Mutating an antibody Fv against a bacterial FeoA-like domain

The target is a bacterial ferrous iron transporter FeoA-like domain-containing protein.

Target sequence: MIPLSMVEKGKKVKVLRFRGGKGLEARLQNLGIMQGAVLTVINNSGGPVIVSRDNSRIVLGKGISHKVIVEYI

Starting Fv, with each chain numbered sequentially: VH: QVQLVQSGAEVKKPGSSVKVSCKASGGTFYDSIESWVRQAPGQGLEWMGGIINDFRKTNYAQKFQGRVTITADESTSTAYMELSSLRSEDTAVYYCAREEYLYNGIKEIWGQGTMVTVSS VL: DIQMTQSPSTLSASVGDRVTITCRASRDIKPTLAWYQQKPGKAPKLLIYLTKRLQSGVPSRFSGSGSGTEFTLTISSLQPDDFATYYCQQRPSDGVATFGGGTKVEIK

Predicted complex (target, then binder):
């Protein structure tokens, strides 16, 4: 398991949990980023991470993407 | 700053059990993964199992399934590895390790190792 | 559990040599591969995680690469401090990990 901020471009991951308060978790859930969600990393060049979920693209700041704990699938 | 301190060396008879403790001091781990690794004299590293403290999820190598139990006590920042039905080939140094992914890196600390000798 | 086959088991080299150690997985694995250095009587020291990320405090002469089933650790110019045993470790997504058999790097 690793932070989303460390996943390279083109890889698929499953969301395991969050490092943060319930406010952050709720905001991410409203974007469709919840436990069990499958994300594809579209871009990760050291700044914001761009992921795809169900053909929707979501931009996550580096701080937020560190708080999303994932596993490779 | 953070250190992992393991319990002292043990001499055990075949068929008995051993329980090794691993206490974190000088800091806290929130999302750590704890691993237990052994090394028989003159041999390579062998991963035994691990626990994800936040999930309380344990995973064991197939070789040790049914003989090893890894537990953690969050209130004392101490983890335990218990190995049952000891045999002479279980003579080894047993290490605990903890890792946590940080913002742009990884924090990984190893205990000093615990020698367990299994002899008649 | 995934099997990790490390080669060579022993390597003789001189200071300044380029050293390459290979680790092969029994099936395609995730890029969660680590490399460790161990000296006699000491706990292992993490060198590289996530296949190619250098741990803090590790000299830049160490590098990692690979994907799928084949991974390498390279020391671009061997130093006296680098004579040790090296291990790869695979951590699959379900949490079971496996070490390779090790590579002892000895002075020639």
């Amino acid at each position: 398991m690793i932070p989303l901020s460390m996943v390279e471009k083109g890889k698929k991951v499953k969301v395991l949990r969050f490092r943060g308060g319930k406010g952050l978790e709720a905001r991410l859930q409203n974007l469709g980023i919840m436990q069990g969600a499958v994300l594809t990393v579209i871009n990760n060049s050291g700044g914001p991470v761009i992921v795809s979920r169900d053909n929707s693209r979501i931009v996550l700041g580096k701080g937020i993407s560190h708080k999303v704990i994932v596993e490779y699938i | 700053q953070v250190q992992l301190v393991q319990s002292g060396a043990e001499v055990k008879k075949p068929g008995s059990s051993v329980k090794v403790s691993c206490k974190a001091s000088g800091g806290t781990f929130y999302d750590s993964i704890e691993s237990w690794v052994r090394q028989a004299p003159g041999q390579g590293l062998e991963w035994m199992g691990g626990i994800i403290n936040d999930f309380r999820k344990t995973n064991y190598a197939q070789k040790f399934q049914g003989r090893v139990t890894i537990t953690a006590d969050e209130s004392t920042s101490t983890a335990y590895m218990e190995l049952s039905s000891l045999r002479s080939e279980d003579t080894a140094v047993y290490y605990c390790a903890r890792e946590e992914y940080l913002y742009n890196g990884i924090k990984e600390i190893w205990g000093q190792g615990t020698m367990v000798t299994v002899s008649s | 559990d995934i099997q990790m086959t490390q080669s060579p088991s022993t390597l003789s080299a001189s200071v300044g040599d380029r050293v390459t150690i290979t680790c092969r997985a029994s099936r395609d694995i995730k890029p969660t591969l680590a490399w460790y250095q161990q000296k006699p009587g000491k706990a292992p020291k993490l060198l590289i995680y996530l296949t190619k990320r250098l741990q803090s405090g590790v000299p830049s002469r160490f590098s990692g690469s690979g994907s799928g089933t084949e991974f390498t650790l390279t020391i671009s110019s061997l130093q006296p401090d680098d004579f040790a045993t090296y291990y790869c470790q695979q951590r699959p997504s379900d949490g079971v990990a496996t070490f390779g058999g090790g590579t002892k790097v000895e002075i020639k």

All structures and outcomes described here are model predictions, and none comes from an experiment.

The first round combines heavy D31->E + heavy Y101->F + light T32->N + light G95->Y, and it scores above the starting design. In CDR-H3, heavy Y101 lay against target I2, P3 and M6. Phenylalanine keeps these contacts and adds target M1, while the residue's backbone hydrogen bond moves from target R19 to H66. A ring without a hydroxyl plausibly suits such a nonpolar patch. In CDR-H1, heavy D31 formed salt bridges with target R17 and R19, whereas E31 only grazes R19, which now pairs with heavy D54 and meets heavy F55.

Light N32 makes less contact with target Y72 than threonine did, and light Y95, like the glycine before it, has no stable partner at this stage. Heavy L102 loses its backbone hydrogen bond to target H66, and light L50 and R53 lose their packing against target M6. No single mutation can be credited, and all four pass into the running best.

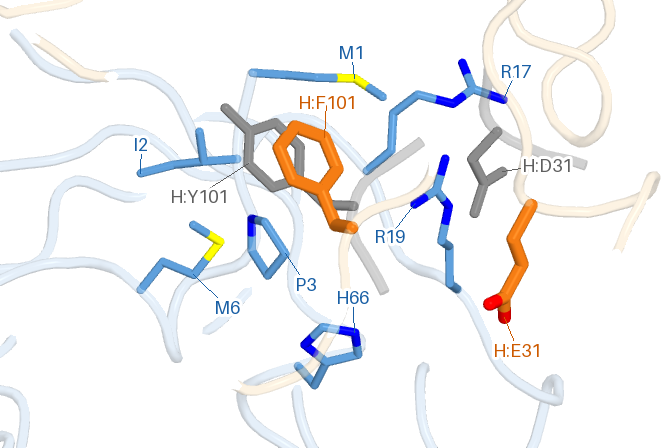
Heavy Y101->F and heavy D31->E near target M1, I2, P3, M6, R17, R19 and H66, with old side chains gray, new ones orange and target residues blue. Throughout, dashed lines are the polar contacts of just the one model drawn; the text follows the consensus of the predictions, so the two can differ.

Round two, heavy E31->D + heavy F101->M + light N32->P, is predicted to be strongly deleterious. The model can no longer place the Fv on the target with confidence, so there are no new contacts to read. Aspartate at heavy 31 merely restores the starting residue, which throws suspicion on the other two mutations. Methionine replaces the flat ring covering target M1, I2, P3 and M6 with a flexible chain, and proline restricts the CDR-L1 backbone beside target Y72. Either could be responsible.

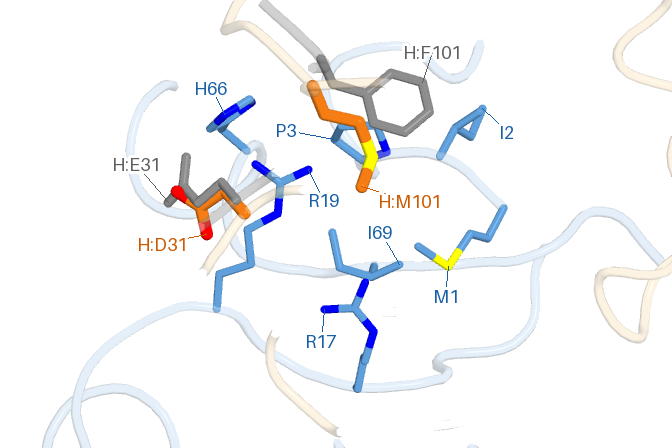
Heavy F101->M and heavy E31->D, with target M1, I2, P3, R17, R19, H66 and I69.

In round three, light S93->R alone scores far below the running best. This CDR-L3 serine sits against target M1 and E71 and forms a hydrogen bond with the glutamate. Arginine might seem a natural partner for E71, yet the variant yields no reliable complex. The likely difficulty is size: a favorable charge is of little use if the long side chain carrying it cannot fit where a serine did.

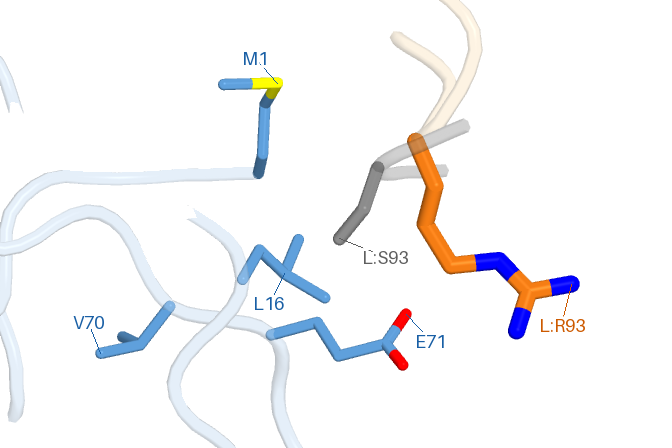
Light S93->R, with target M1, L16, V70 and E71.

Round four tests heavy K57->I, which is predicted to strengthen binding. The lysine in CDR-H2 had no lasting contact with the target, while isoleucine rests against target R17. Arginine offers a hydrocarbon stem as well as a charged tip, so it can accommodate a nonpolar neighbor. Removing a positive charge from its vicinity may also help. Heavy I57 joins the running best.

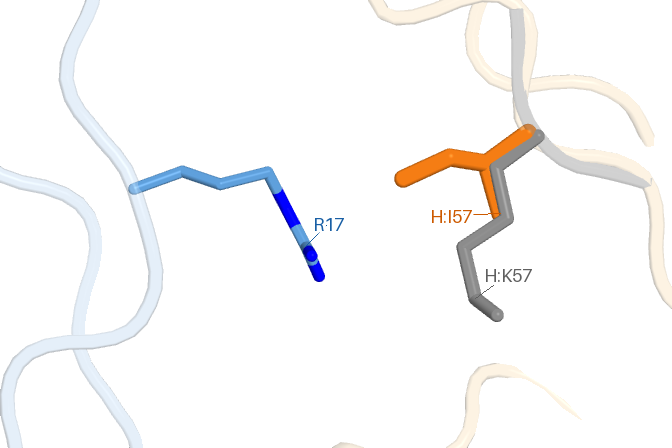
Heavy K57->I beside target R17.

Heavy D54->E, in round five, is predicted to be neutral. Both acids lie against target R19 and form a salt bridge with it, so the extra methylene preserves the main interaction. Contacts between heavy I57 and target R17 and between heavy Y103 and target G63 drop out without a clear cost. The position appears to accept either length of acid, and the running best keeps aspartate.

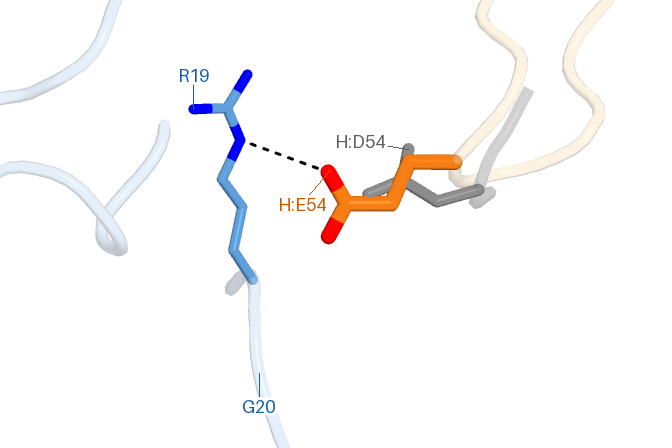
Heavy D54->E, with target R19 and G20.

Round six brings heavy E99->L + light T51->A + light R91->S, a combination predicted to be beneficial. None of these positions, in CDR-H3, CDR-L2 and CDR-L3 respectively, engages the target consistently before or after mutation. The one new contact is made by heavy I106, which settles against target M6. Removing two charged side chains and trimming a third residue may let the loops sit differently, but the contacts do not establish a cause or single out a mutation. All three are carried forward.

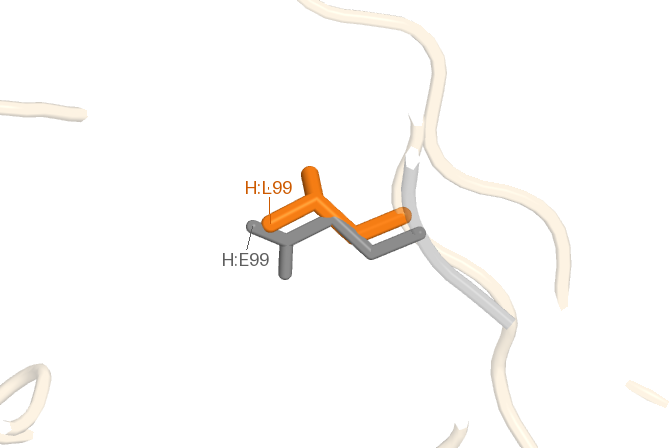
Heavy E99->L, with no target residue near enough to be drawn.

With heavy G105->L in round seven, the design scores well below the running best. Leucine, like glycine, only brushes target M6, so its bulk adds little direct contact. Around it the interface rearranges. Heavy Y103 gains backbone hydrogen bonds to target S5 and H66 but leaves G63, and light Y49 reaches target M6 while light L50 leaves I2. CDR-H3 may depend on the small size or backbone freedom of glycine here, and the added hydrogen bonds evidently do not compensate. Glycine stays.

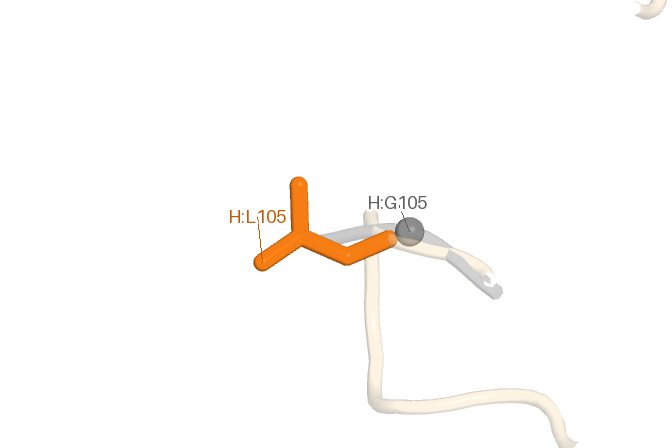
Heavy G105->L, which has no target residue within drawing range.

Round eight, heavy Y103->F, scores about level with the running best. Either ring lies along target K62, G63 and H66, a helical stretch where the side-chain-free glycine can let a flat group approach closely. The unchanged contacts suggest that the hydroxyl contributes little. Tyrosine is retained.

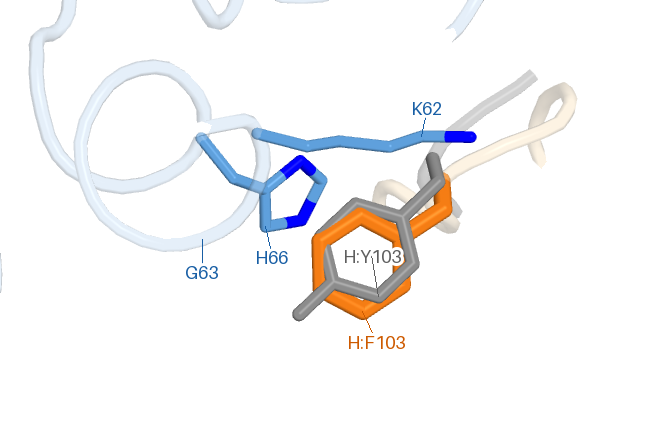
Heavy Y103->F, with target K62, G63 and H66.

In round nine, light P31->D + light N32->S + light Y95->F is predicted to weaken binding greatly. Aspartate keeps proline's contact with target Y72 and adds a hydrogen bond to it, but also puts a negative charge close to target E8. The salt bridge between that glutamate and light R53 disappears. Serine at light 32 is as marginal to Y72 as asparagine was.

In the running best, light Y95 by now lies against target M1 and hydrogen bonds to target R17. Phenylalanine cannot make that bond and scarcely reaches M1. Light K30 also loses target I73 and light L50 loses target I2, although light S93 gains contact with target Y72. Charge repulsion and the missing hydroxyl are both plausible causes, and this round cannot separate them.

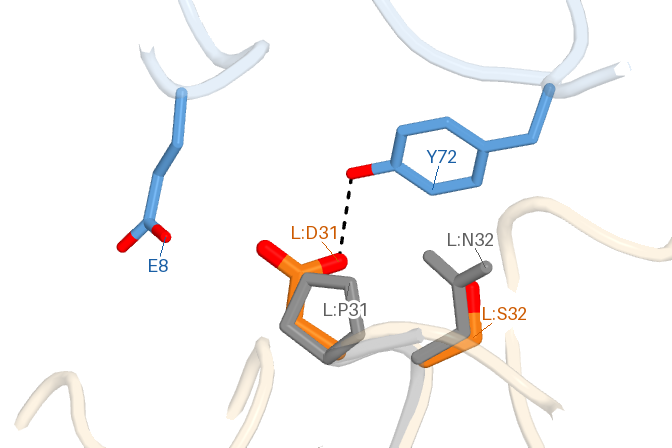
Light P31->D and light N32->S near target E8 and Y72, with the old binder superposed on the new pose.

The tenth round joins heavy G105->A + light L50->I + light R53->D + light Y95->M and is predicted to be highly deleterious. No dependable binding mode emerges, so only the old contacts offer clues. Light R53, in CDR-L2, bonded to the backbone of target M6 and paired with target E8, and an aspartate would be expected to repel that acid. Methionine at light 95 gives up the ring and hydroxyl that served target M1 and R17. Isoleucine reshapes the side chain facing target I2, and alanine replaces the glycine that proved sensitive in round seven. Their separate effects are unknown.

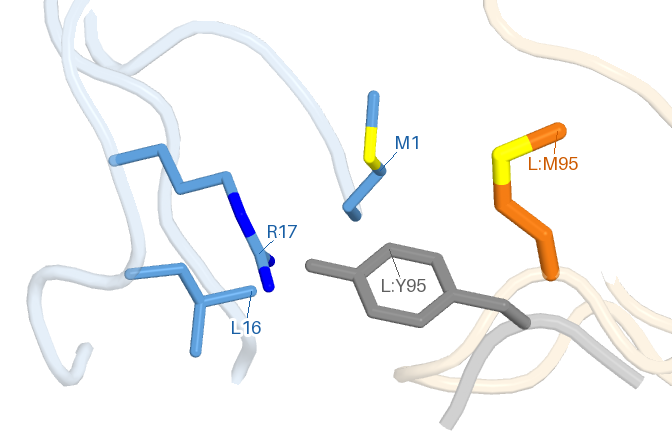
Light Y95->M near target M1, L16 and R17, with the variant superposed on the earlier design's pose.

Heavy F55->Y + heavy L102->F + light L50->F, in round eleven, scores far below the running best. Each mutation enlarges a side chain, and the modelled complex becomes too uncertain to interpret. Heavy F55 was nestled among target R17, F18, R19 and I69, where an added hydroxyl might lack room or a polar partner. Heavy L102 only skimmed target M6 and H66, and light L50 met target I2. Crowding at any of these sites could account for the result.

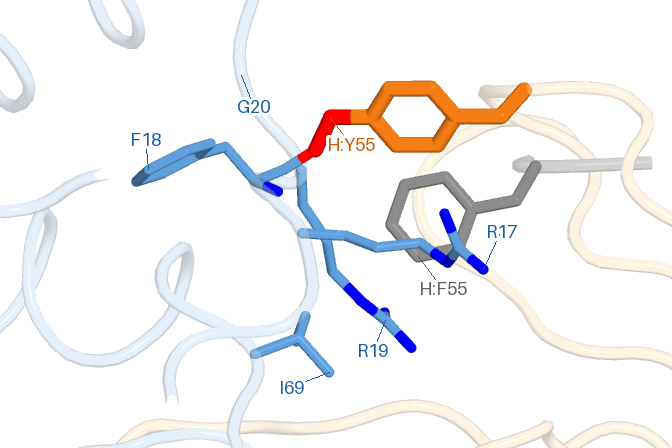
Heavy F55->Y, with target R17, F18, R19, G20 and I69.

Round twelve makes the single mutation heavy Y103->N, and it is predicted to weaken binding. Where tyrosine covered target K62, G63 and H66, the small amide makes only glancing contact with K62 and H66. Since phenylalanine was an even exchange, the broad ring appears to be what this helical surface favors. The running best is unchanged.

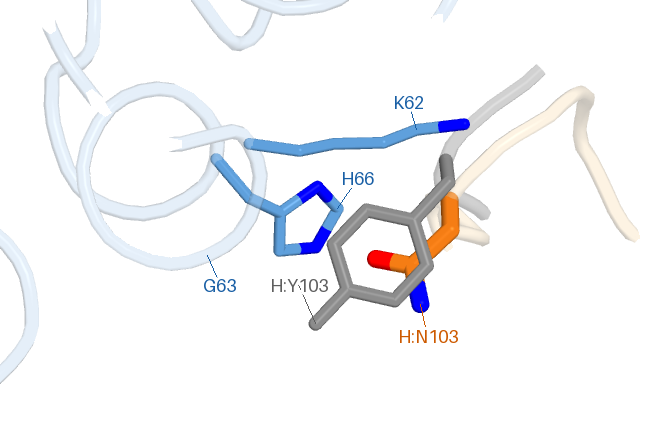
Heavy Y103->N, with target K62, G63 and H66.

In round thirteen, heavy F101->N is predicted to be severely deleterious. Phenylalanine covered target I2, P3 and M6 while its backbone bonded to target H66, and with asparagine the model finds no convincing complex. A short polar side chain is poorly suited to cover three nonpolar residues. Tyrosine and phenylalanine have both supported a pose here, whereas asparagine and the methionine-containing variant have not, which points to a large aromatic anchor.

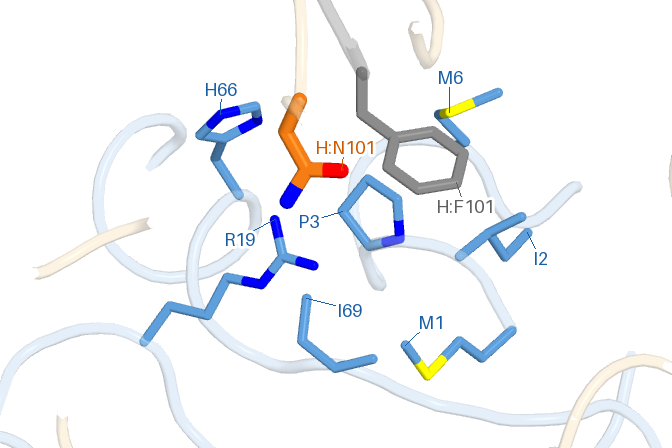
Heavy F101->N, with target M1, I2, P3, M6, R19, H66 and I69.

Round fourteen combines heavy F55->Y + heavy I57->M + heavy N104->T and scores far below the running best. The placement of the Fv is again unresolved. Heavy N104 had no persistent target contact by this stage, but the other two mutations both alter side chains that rest on target R17. Tyrosine at heavy 55 has now appeared in two variants with large losses. That makes it suspect, although it is never tested alone.

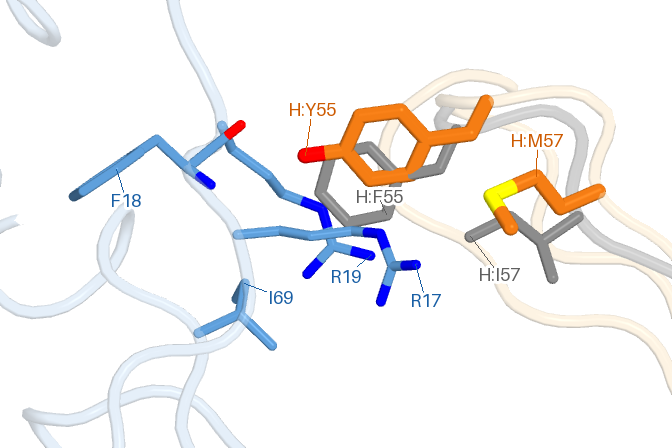
Heavy F55->Y and heavy I57->M near target R17, F18, R19 and I69, with the variant overlaid on the earlier design's pose.

For round fifteen, heavy I52->R + heavy D54->E + heavy I57->L + light L50->V is predicted to weaken binding sharply. The Fv shifts on the target. Heavy I52 lay against target M1, but arginine only just reaches target L16. Heavy E54 pairs with target R17 in place of R19, heavy L57 lacks isoleucine's contact with R17, and heavy F55 comes away from target R17, F18 and R19. Light V50 keeps target I2 and adds Y72, heavy I33 and F101 meet target M1, and heavy E31 gains a backbone hydrogen bond to target R17, but these gains do not offset the losses. Because heavy D54->E was neutral alone, a long cation at the nonpolar heavy 52 site is a likelier cause, though an unproven one.

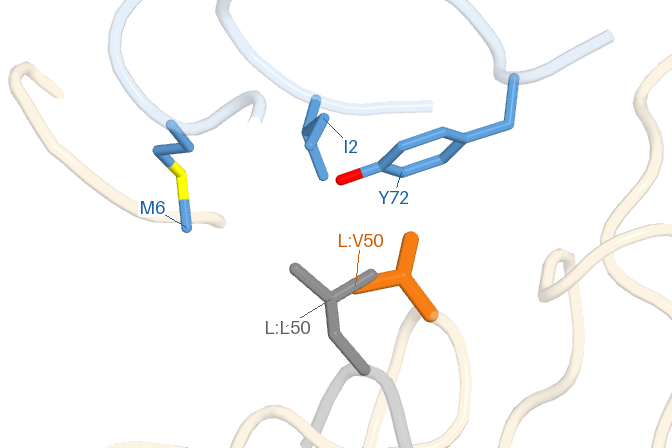
Light L50->V, with target I2, M6 and Y72.

The best design overall is the one from round six. It carries heavy D31->E + heavy K57->I + heavy E99->L + heavy Y101->F + light T32->N + light T51->A + light R91->S + light G95->Y. It scores far above the starting Fv, and its interface is predicted with moderate confidence.

Its sequence: VH: QVQLVQSGAEVKKPGSSVKVSCKASGGTFYESIESWVRQAPGQGLEWMGGIINDFRITNYAQKFQGRVTITADESTSTAYMELSSLRSEDTAVYYCARLEFLYNGIKEIWGQGTMVTVSS VL: DIQMTQSPSTLSASVGDRVTITCRASRDIKPNLAWYQQKPGKAPKLLIYLAKRLQSGVPSRFSGSGSGTEFTLTISSLQPDDFATYYCQQSPSDYVATFGGGTKVEIK

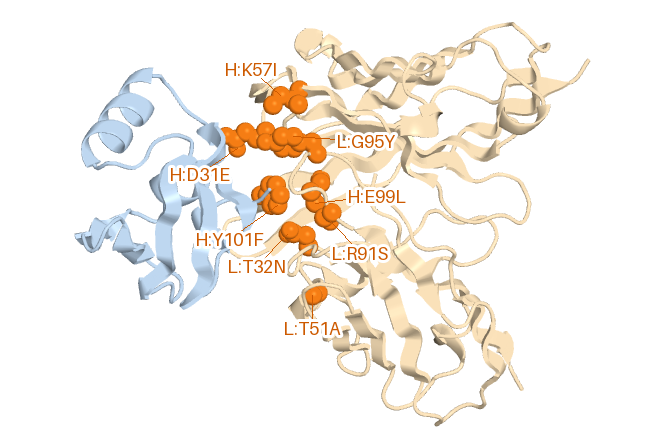
The whole final complex, with the target pale blue, the binder pale orange and the side chains that differ from the start as orange spheres.

The predictions favor a binder that covers the target's nonpolar N-terminal patch. Target I2, P3 and M6 take an aromatic ring at heavy 101, supported by aliphatic side chains at heavy 106 and light 50, while target M1 meets heavy I52 and light Y95. The helical surface at target K62, G63 and H66 takes a second ring, either tyrosine or phenylalanine, at heavy 103. Around target R17 and R19, the favored arrangement is isoleucine at heavy 57 and either acid at heavy 54, with heavy F55 between the arginines and the hydroxyl of light Y95 bonding to R17. At the edge, light R53 complements target E8, and light K30 and P31 lie against target Y72.

Single mutations argue against asparagine in place of either CDR-H3 ring, leucine in place of heavy G105, and arginine in place of light S93. Less certainly, since the evidence comes from combinations, the predictions disfavor acids near target E8, a hydroxyl on heavy F55, a positive charge at heavy 52, and the loss of tyrosine at light 95.